# Fitting a nanobody to an Smr domain

Where a strand runs beside a helix, a protein surface poses a mixed chemical problem. Polar groups need new partners when they lose their water, while nearby hydrocarbon side chains need a close match in shape. A nanobody (VHH) faced such a site on an Smr domain-containing protein from the Terrabacteria group.

Target sequence: MYRVDLHLKGETTESALYHLKQAIALSRKQHEKVLCAIVGYGSRGGTHKIQTAVLQELAVLKEKKQVKDYIIGSDMDLFSPRYQQLKGKEWIPEEVKRAKNPGEVIIIL

Starting nanobody: QVQLVESGGGLVQAGGSLRLSCAASGRTSSLAATGWFRQAPGKEREFVAAINLRGGSTYYADSVKGRFTISRDNAKNTVYLQMNSLKPEDTAVYYCAARTIPFIPYDDRNVYDYWGQGTQVTVSS

Co-folded model of the target and the binder:
Amino acid sequence: MYRVDLHLKGETTESALYHLKQAIALSRKQHEKVLCAIVGYGSRGGTHKIQTAVLQELAVLKEKKQVKDYIIGSDMDLFSPRYQQLKGKEWIPEEVKRAKNPGEVIIIL
Amino acid sequence: QVQLVESGGGLVQAGGSLRLSCAASGRTSSLAATGWFRQAPGKEREFVAAINLRGGSTYYADSVKGRFTISRDNAKNTVYLQMNSLKPEDTAVYYCAARTIPFIPYDDRNVYDYWGQGTQVTVSS
């Protein structure tokens, strides 16, 4: 599973979205099924701007069928309706599911 | 759009030192990481070291940790690999590689966009 760091020091939302789209394209070229985007570990509730922008872009990409699905790491709970509806969850590594990292967005390609 | 040129290779006795340079030209401001890989005859290209060009974090293969140091000079758009305590098993062609995408981990050669032509390092016993 590839990981892309979108919350580097000084990263703007525009730059993060550019890197996200490039990472999706390269991951698909390499036949990867899952991509992890690191959007922040905010001690005060996360890096809201980058996470919000990434989720908004992924919603657009999913509507265009350019990604299959996506989920915030903290929603990887067997009793979560979002997780139960997630397409392609069988491809997510078990250690990632158990970590439930709120600073990550898991993208199904 | 980015060209990488390695230099500093050569023949050295075991226990000796070499410093490799990787000079980048073109649209170098887009680079997120630079790394070194090596390939011995009959072997696959393997990871040696990488540096995150934004934060300066460094990464090393276990086989070179403690002996090799990767560093950079931003003014010259150049990344260096200082190789100390060289062993015959370090003999290989060393390749500089760079990428624009801030992927983790740094040791997957498939995520590097640009490659140099390589420089030969030969360590005699």
């Amino acid at each position: 599973m590839y990981r892309v760091d979108l919350h580097l020091k000084g990263e703007t939302t525009e730059s993060a979205l550019y890197h996200l789209k490039q990472a999706i394209a390269l991951s698909r070229k390499q036949h990867e099924k899952v991509l992890c985007a690191i959007v922040g570990y905010g001690s005060r509730g996360g890096t809201h701007k980058i996470q919000t922008a990434v989720l908004q872009e992924l919603a657009v990409l999913k509507e265009k069928k350019q990604v299959k699905d996506y989920i915030i790491g903290s929603d990887m709970d067997l009793f979560s309706p979002r997780y139960q509806q997630l397409k392609g969850k069988e491809w997510i590594p078990e250690e990632v599911k158990r970590a439930k990292n709120p600073g990550e967005v898991i993208i199904i390609l | 759009q980015v060209q990488l040129v390695e230099s500093g290779g050569g023949l050295v006795q075991a226990g000796g030192s070499l410093r490799l340079s990787c000079a980048a030209s073109g649209r170098t401001s887009s680079l997120a990481a630079t790394g070194w890989f090596r390939q011995a005859p009959g072997k696959e290209r393997e990871f040696v070291a990488a540096i995150n060009l934004r934060g300066g974090s460094t990464y090393y293969a276990d086989s070179v940790k403690g002996r090799f140091t990767i560093s950079r000079d931003n003014a010259k758009n150049t990344v260096y690999l200082q190789m100390n305590s060289l062993k015959p098993e370090d003999t290989a062609v060393y390749y500089c590689a760079a990428r624009t995408i801030p992927f983790i981990p740094y040791d997957d050669r498939n995520v590097y966009d640009y490659w140099g032509q390589g420089t030969q390092v030969t360590v005699s016993s």

All structures and binding effects described here came from a structure prediction model, and none was measured at the bench. Each mutant was made from the incumbent, the best nanobody up to that point. Residues are numbered sequentially along each chain, without an antibody numbering scheme.

## Leucine in place of Ile104

Leucine in place of Ile104, in the nanobody's third binding loop (CDR3), lowered predicted affinity. Neither the starting design nor the mutant could be placed reliably on the target, so no contact explained the difference between these isomers.

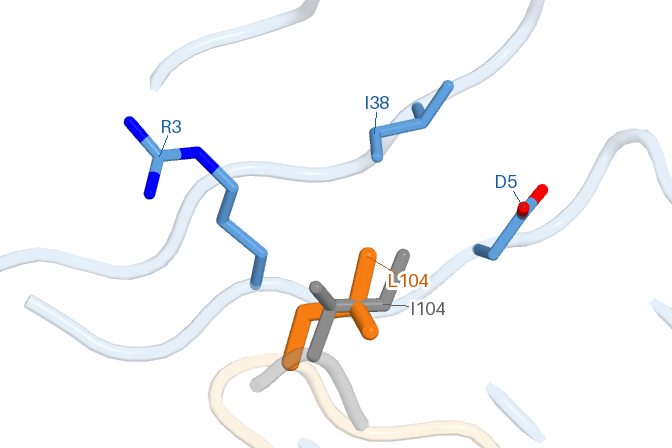
Leucine in place of Ile104, with the old side chain gray, the new one orange and target residues Arg3, Asp5 and Ile38 blue. Throughout, dashed lines are the polar contacts of just the one model drawn; some don't hold up in repeat predictions, and the text doesn't count them.

## Proline in place of Ile104

With proline in place of Ile104, the nanobody was less likely to bind, by the model. Proline restricts the backbone and removes its amide hydrogen, but with both poses uncertain the cause remained open. The starting design stayed the incumbent.

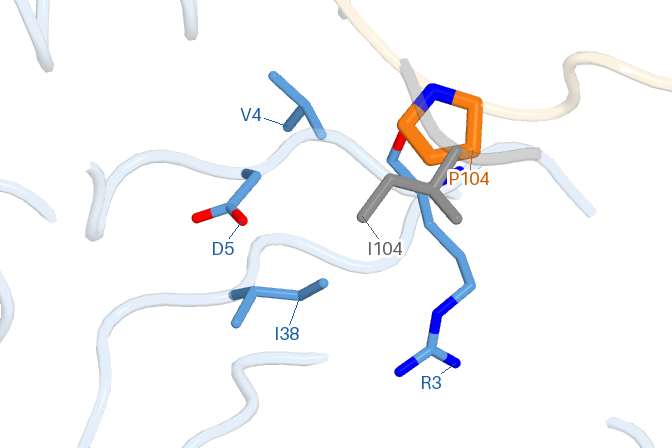
Proline in place of Ile104, with target residues Arg3, Val4, Asp5 and Ile38.

## Aspartate in place of Gly55

Aspartate in place of Gly55, in CDR2, was expected to help, and this mutant became the incumbent. The nanobody now had a defined pose, yet its Asp55 made no consistent contact with the target. Replacing a flexible glycine may have steadied the loop, although the contacts offered no explanation.

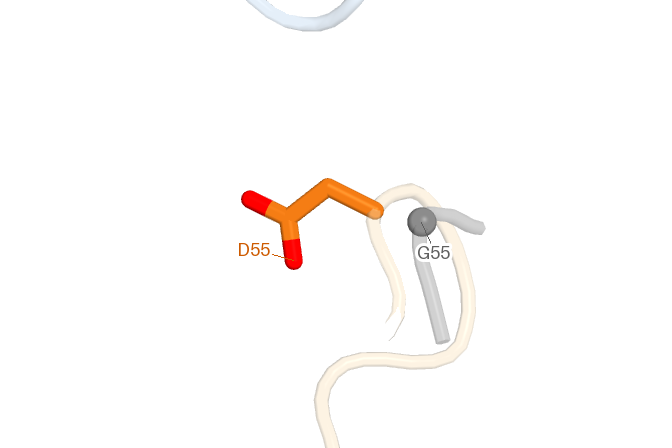
Aspartate in place of Gly55, with no target residue near enough to be drawn.

## Alanine in place of Pro102

Alanine in place of Pro102, in CDR3, left predicted affinity about the same. The proline had rested against target residues Val4, Asp5, Leu8 and His19 and formed a main-chain hydrogen bond with Asp5. Alanine kept the bond but lost the packing, while the nanobody's Val111 gained contact with target Leu26, perhaps in compensation. The edit was not carried forward.

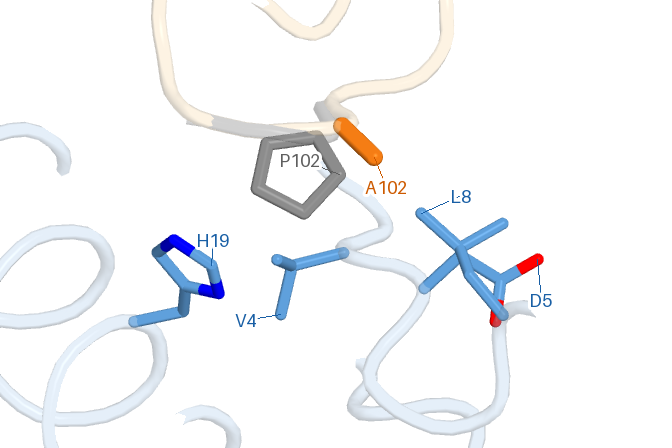
Alanine in place of Pro102, with target residues Val4, Asp5, Leu8 and His19.

## Aspartate in place of Ile104

Predicted affinity fell sharply with aspartate in place of Ile104. In the incumbent, the isoleucine lay against target Arg3, and their backbones were hydrogen-bonded. The mutant had no dependable pose. A carboxylate might seem a natural partner for arginine, but the isoleucine's nonpolar shape probably mattered more than an opposite charge.

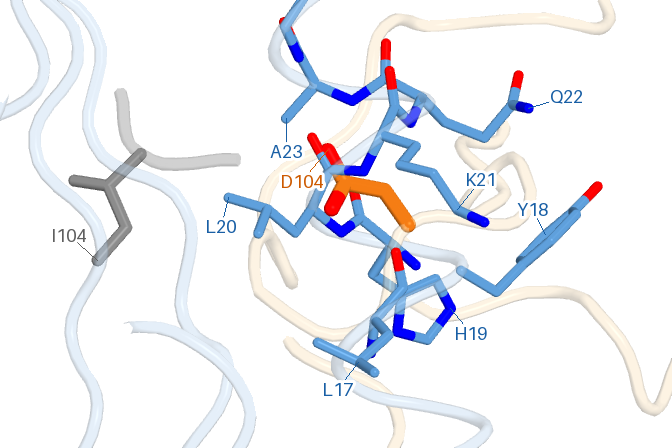
Aspartate in place of Ile104, laid onto the incumbent's pose, with target residues Leu17 through Ile24.

## Phenylalanine in place of Ile101

Phenylalanine in place of Ile101, in CDR3, made binding far less likely, by the model. The isoleucine had nestled against Gln22, Ala23 and Leu26 on the target's helix, whereas the mutant could not be placed with confidence. Both side chains are hydrophobic, which suggested that the larger, flat ring was a poor fit.

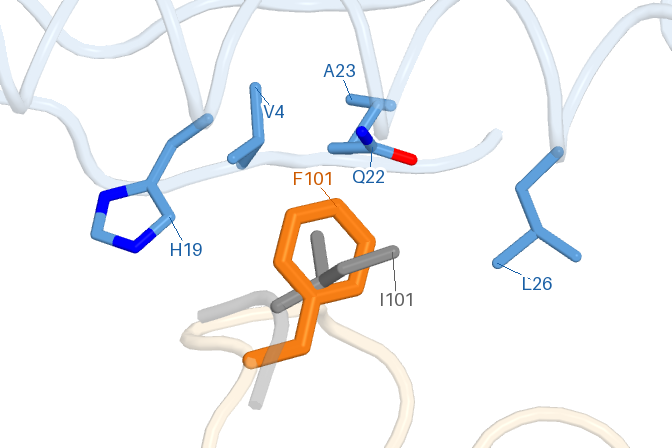
Phenylalanine in place of Ile101, with target residues including Gln22, Ala23 and Leu26.

## Glutamate in place of Asp108

Glutamate in place of Asp108, also in CDR3, was expected to hurt. The aspartate had leaned against target Tyr2 and hydrogen-bonded to it, and after the edit the pose became uncertain. Since the charge was conserved, the extra methylene may have carried the carboxylate out of position.

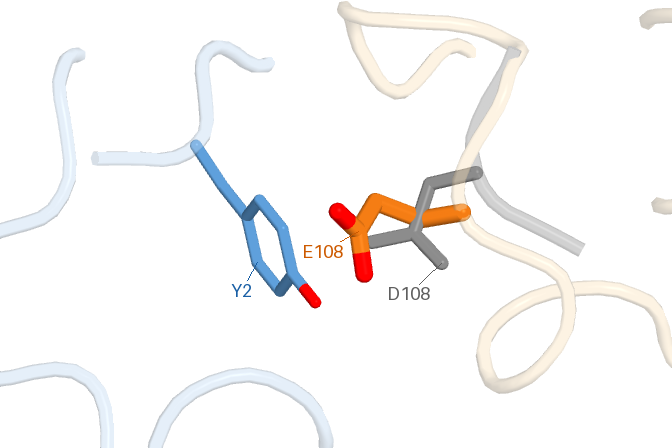
Glutamate in place of Asp108, with target residue Tyr2.

## Isoleucine in place of Asp108

Isoleucine in place of Asp108 gave much lower predicted affinity. Its hydrocarbon side chain could not reproduce the hydrogen bond to target Tyr2, and no reliable pose emerged. Together with the glutamate mutant, this pointed to a preference for a short polar group.

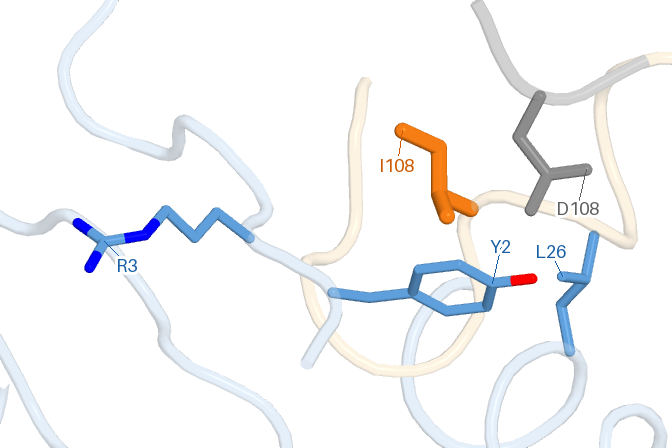
Isoleucine in place of Asp108, laid onto the incumbent's pose, with target residues Tyr2, Arg3 and Leu26.

## Proline in place of Ile101

The mutant with proline in place of Ile101 was less likely to bind, by the model. Defined contacts with target Gln22, Ala23 and Leu26 gave way to an uncertain placement. Proline's compact ring may have reached the helix less well, or bent the loop unfavorably.

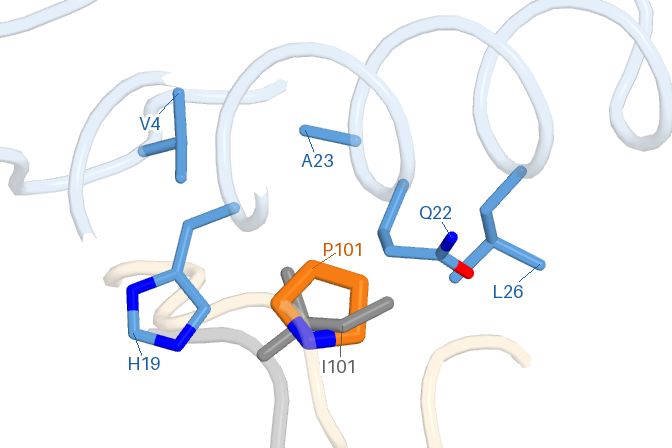
Proline in place of Ile101, with target residues Val4, His19, Gln22, Ala23 and Leu26.

## Threonine in place of Asn110

Predicted affinity was lower with threonine in place of Asn110, in CDR3. The asparagine had touched Gln30 on the target's helix, while the mutant lacked a settled pose. Threonine branches close to the backbone and has no side-chain amide, and either difference could have mattered.

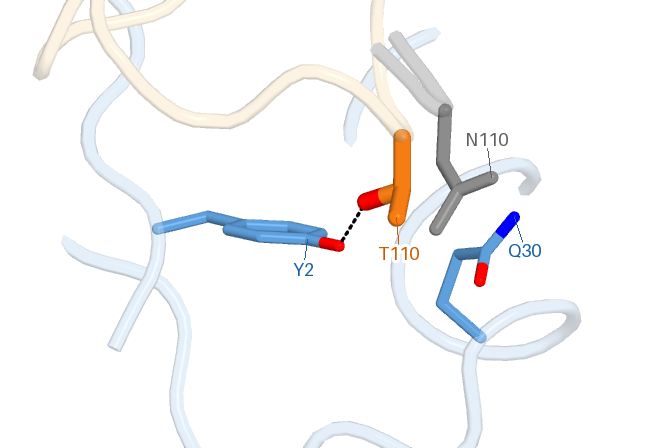
Threonine in place of Asn110, with target residues Tyr2 and Gln30.

## Glutamate in place of Ile104

Glutamate in place of Ile104 was expected to hurt greatly. The pose that had held the isoleucine against target Arg3 was no longer dependable, so a longer acid fared much as aspartate had. Leucine and proline had also lost ground in the starting design, suggesting that isoleucine's branching counted as well as its hydrophobicity.

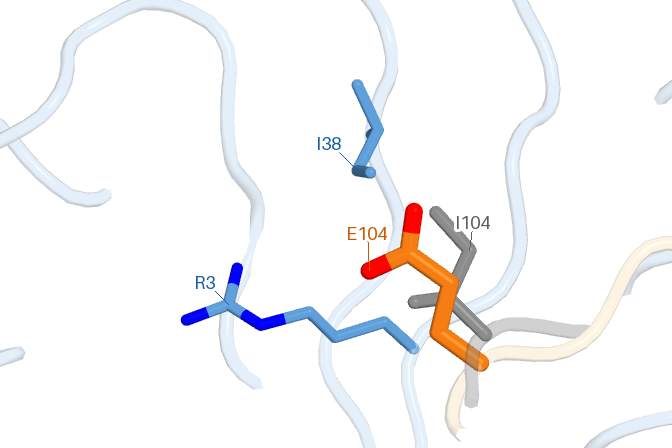
Glutamate in place of Ile104, with target residues Arg3 and Ile38.

## Tyrosine in place of Ile101

With tyrosine in place of Ile101, predicted affinity dropped steeply. No trustworthy arrangement replaced the isoleucine's fit against target Gln22, Ala23 and Leu26. As with phenylalanine, the ring was plausibly too bulky, and adding a hydroxyl brought no rescue.

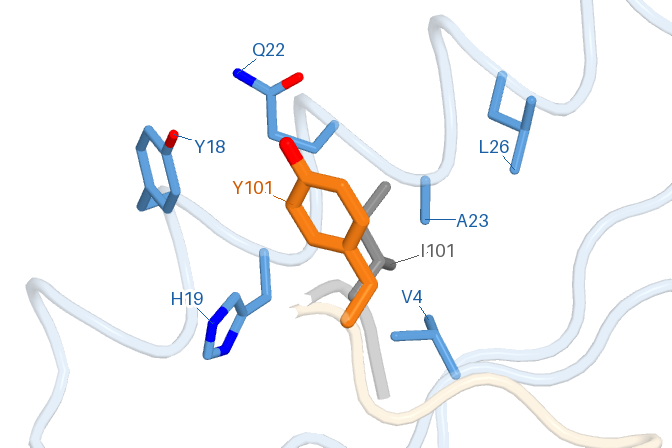
Tyrosine in place of Ile101, with target residues including Tyr18, His19, Gln22, Ala23 and Leu26.

## Tyrosine in place of Arg54

Tyrosine in place of Arg54, in CDR2, left the nanobody about as likely to bind, by the model. Old and new side chains both lay against target Leu8, so an aromatic ring apparently served about as well as arginine's hydrocarbon stem. The incumbent kept its arginine.

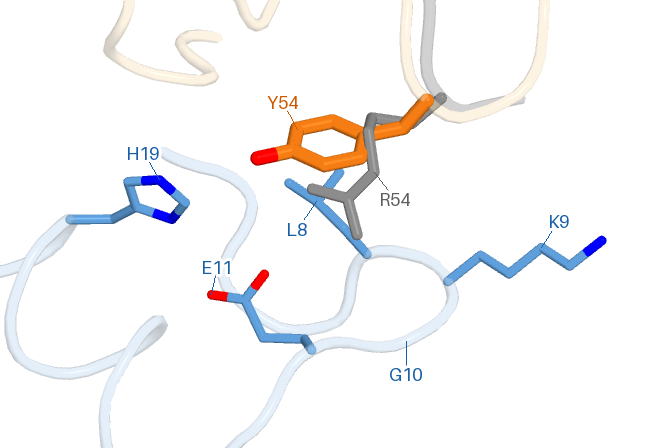
Tyrosine in place of Arg54, with target residues Leu8, Lys9, Gly10, Glu11 and His19.

## Asparagine in place of Pro105

Asparagine in place of Pro105, in CDR3, raised predicted affinity greatly. The proline had only grazed target Tyr2. Asparagine settled against that residue and hydrogen-bonded to the backbone of target Met1 and Arg3, although the nanobody's Asp108 lost its hydrogen bond to Tyr2.

Proline cannot donate a hydrogen bond, whereas asparagine can both donate and accept, which suits exposed main chain. The new bonds, and perhaps a freer loop, seemed to outweigh the loss. The edit joined Asp55 in the new incumbent.

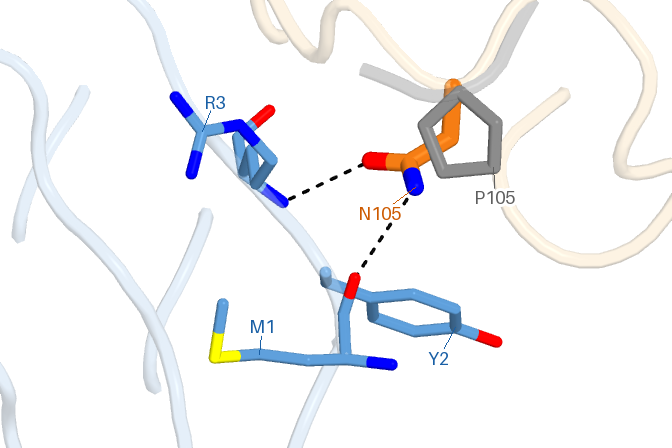
Asparagine in place of Pro105, with target residues Met1, Tyr2 and Arg3.

## Arginine in place of Ile101

Arginine in place of Ile101 left the nanobody much less likely to bind, by the model. The isoleucine had still met target Gln22, Ala23 and Leu26, and without it the pose was again uncertain. A long, charged side chain presumably suited this largely nonpolar patch poorly.

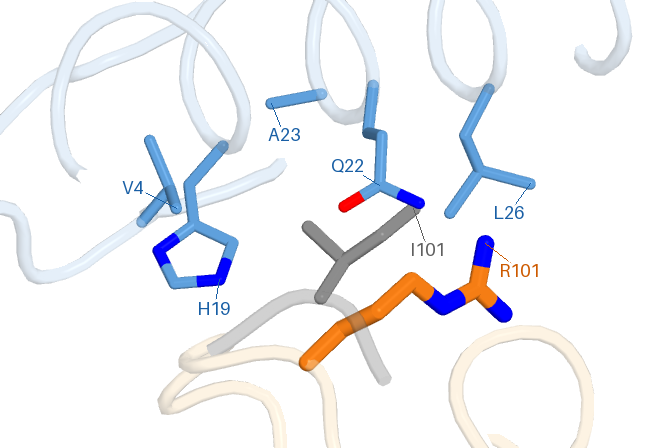
Arginine in place of Ile101, with target residues including Gln22, Ala23 and Leu26.

## Glutamine in place of Arg99

Glutamine in place of Arg99, in CDR3, was expected to help greatly, and the mutant became the incumbent. Neither residue made sustained contact with the target, but the nanobody's Asn110 gained a hydrogen bond to target Gln30. The effect was probably indirect: a shorter, neutral side chain may have let the loop sit more favorably.

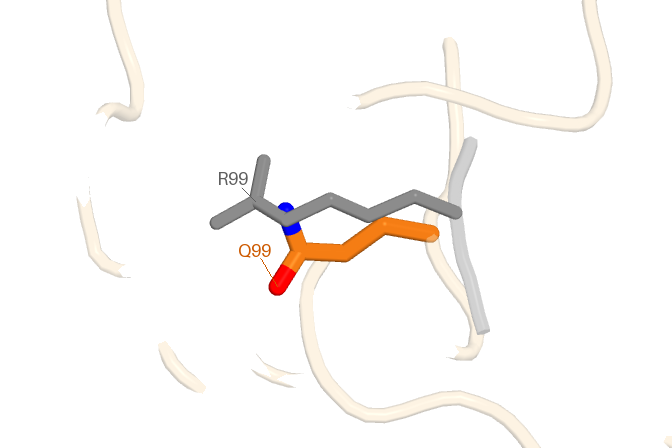
Glutamine in place of Arg99, with no target residue near enough to be drawn.

## Aspartate in place of Asn105

Predicted affinity was essentially unchanged with aspartate in place of Asn105. Aspartate preserved the contact with target Tyr2 and the hydrogen bond to the backbone of target Arg3, but lost the bond to target Met1, which therefore appeared dispensable. The incumbent retained asparagine.

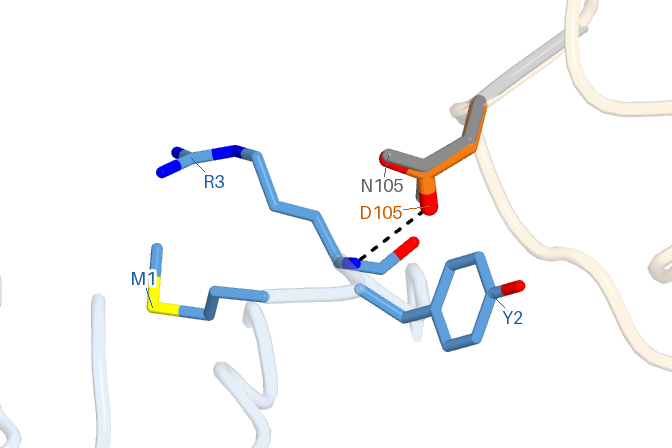
Aspartate in place of Asn105, with target residues Met1, Tyr2 and Arg3.

## The design with Asp55, Gln99 and Asn105

The best design overall carried aspartate in place of Gly55, glutamine in place of Arg99 and asparagine in place of Pro105. Its predicted affinity was far higher than that of the starting nanobody, and its interface was modelled with confidence.

Final nanobody: QVQLVESGGGLVQAGGSLRLSCAASGRTSSLAATGWFRQAPGKEREFVAAINLRDGSTYYADSVKGRFTISRDNAKNTVYLQMNSLKPEDTAVYYCAAQTIPFINYDDRNVYDYWGQGTQVTVSS

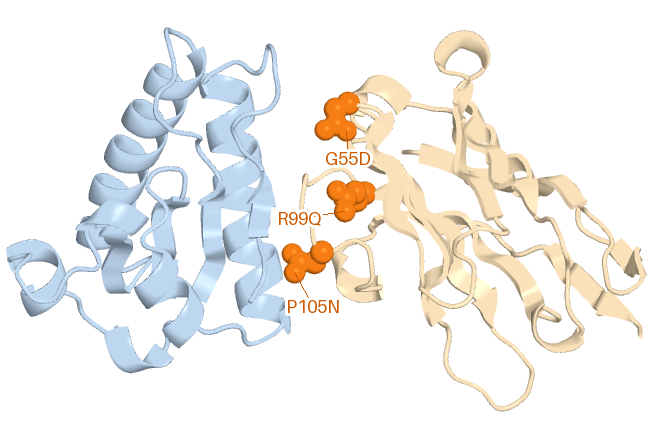
The whole final complex, with the target pale blue, the nanobody pale orange and the side chains that differ from the start as orange spheres.

## What the target asked of a binder

The predictions favored a CDR3 that paired with the target's first strand while covering the neighboring helix. The nanobody's Pro102 and Ile104 made main-chain hydrogen bonds with target Asp5 and Arg3, respectively, and Ile104 also lay against target Arg3 and Ile38. Its Ile101 covered target Gln22, Ala23 and Leu26, while Phe103, which was never edited, spanned target Tyr2, Val4, Ala23 and Leu26. Isoleucine was preferred to every alternative tried at positions 101 and 104, whereas position 102 tolerated alanine.

Around this core, the model favored short polar side chains on the nanobody: asparagine or aspartate at 105 for the target's N-terminal backbone, Asn110 for target Gln30, and Asp108, whose hydrogen bond to target Tyr2 was present again in the final design. In CDR2, Arg54 touched target Leu8 and formed a salt bridge with target Glu11, though tyrosine had served comparably in an earlier incumbent. The nanobody's Asp55 and Gln99 were favored without any lasting contact of their own.

The edits to avoid, by these predictions, were aromatic rings, arginine or proline at 101; acids, leucine or proline at 104; glutamate or isoleucine at 108; threonine at 110; and a return to proline at 105.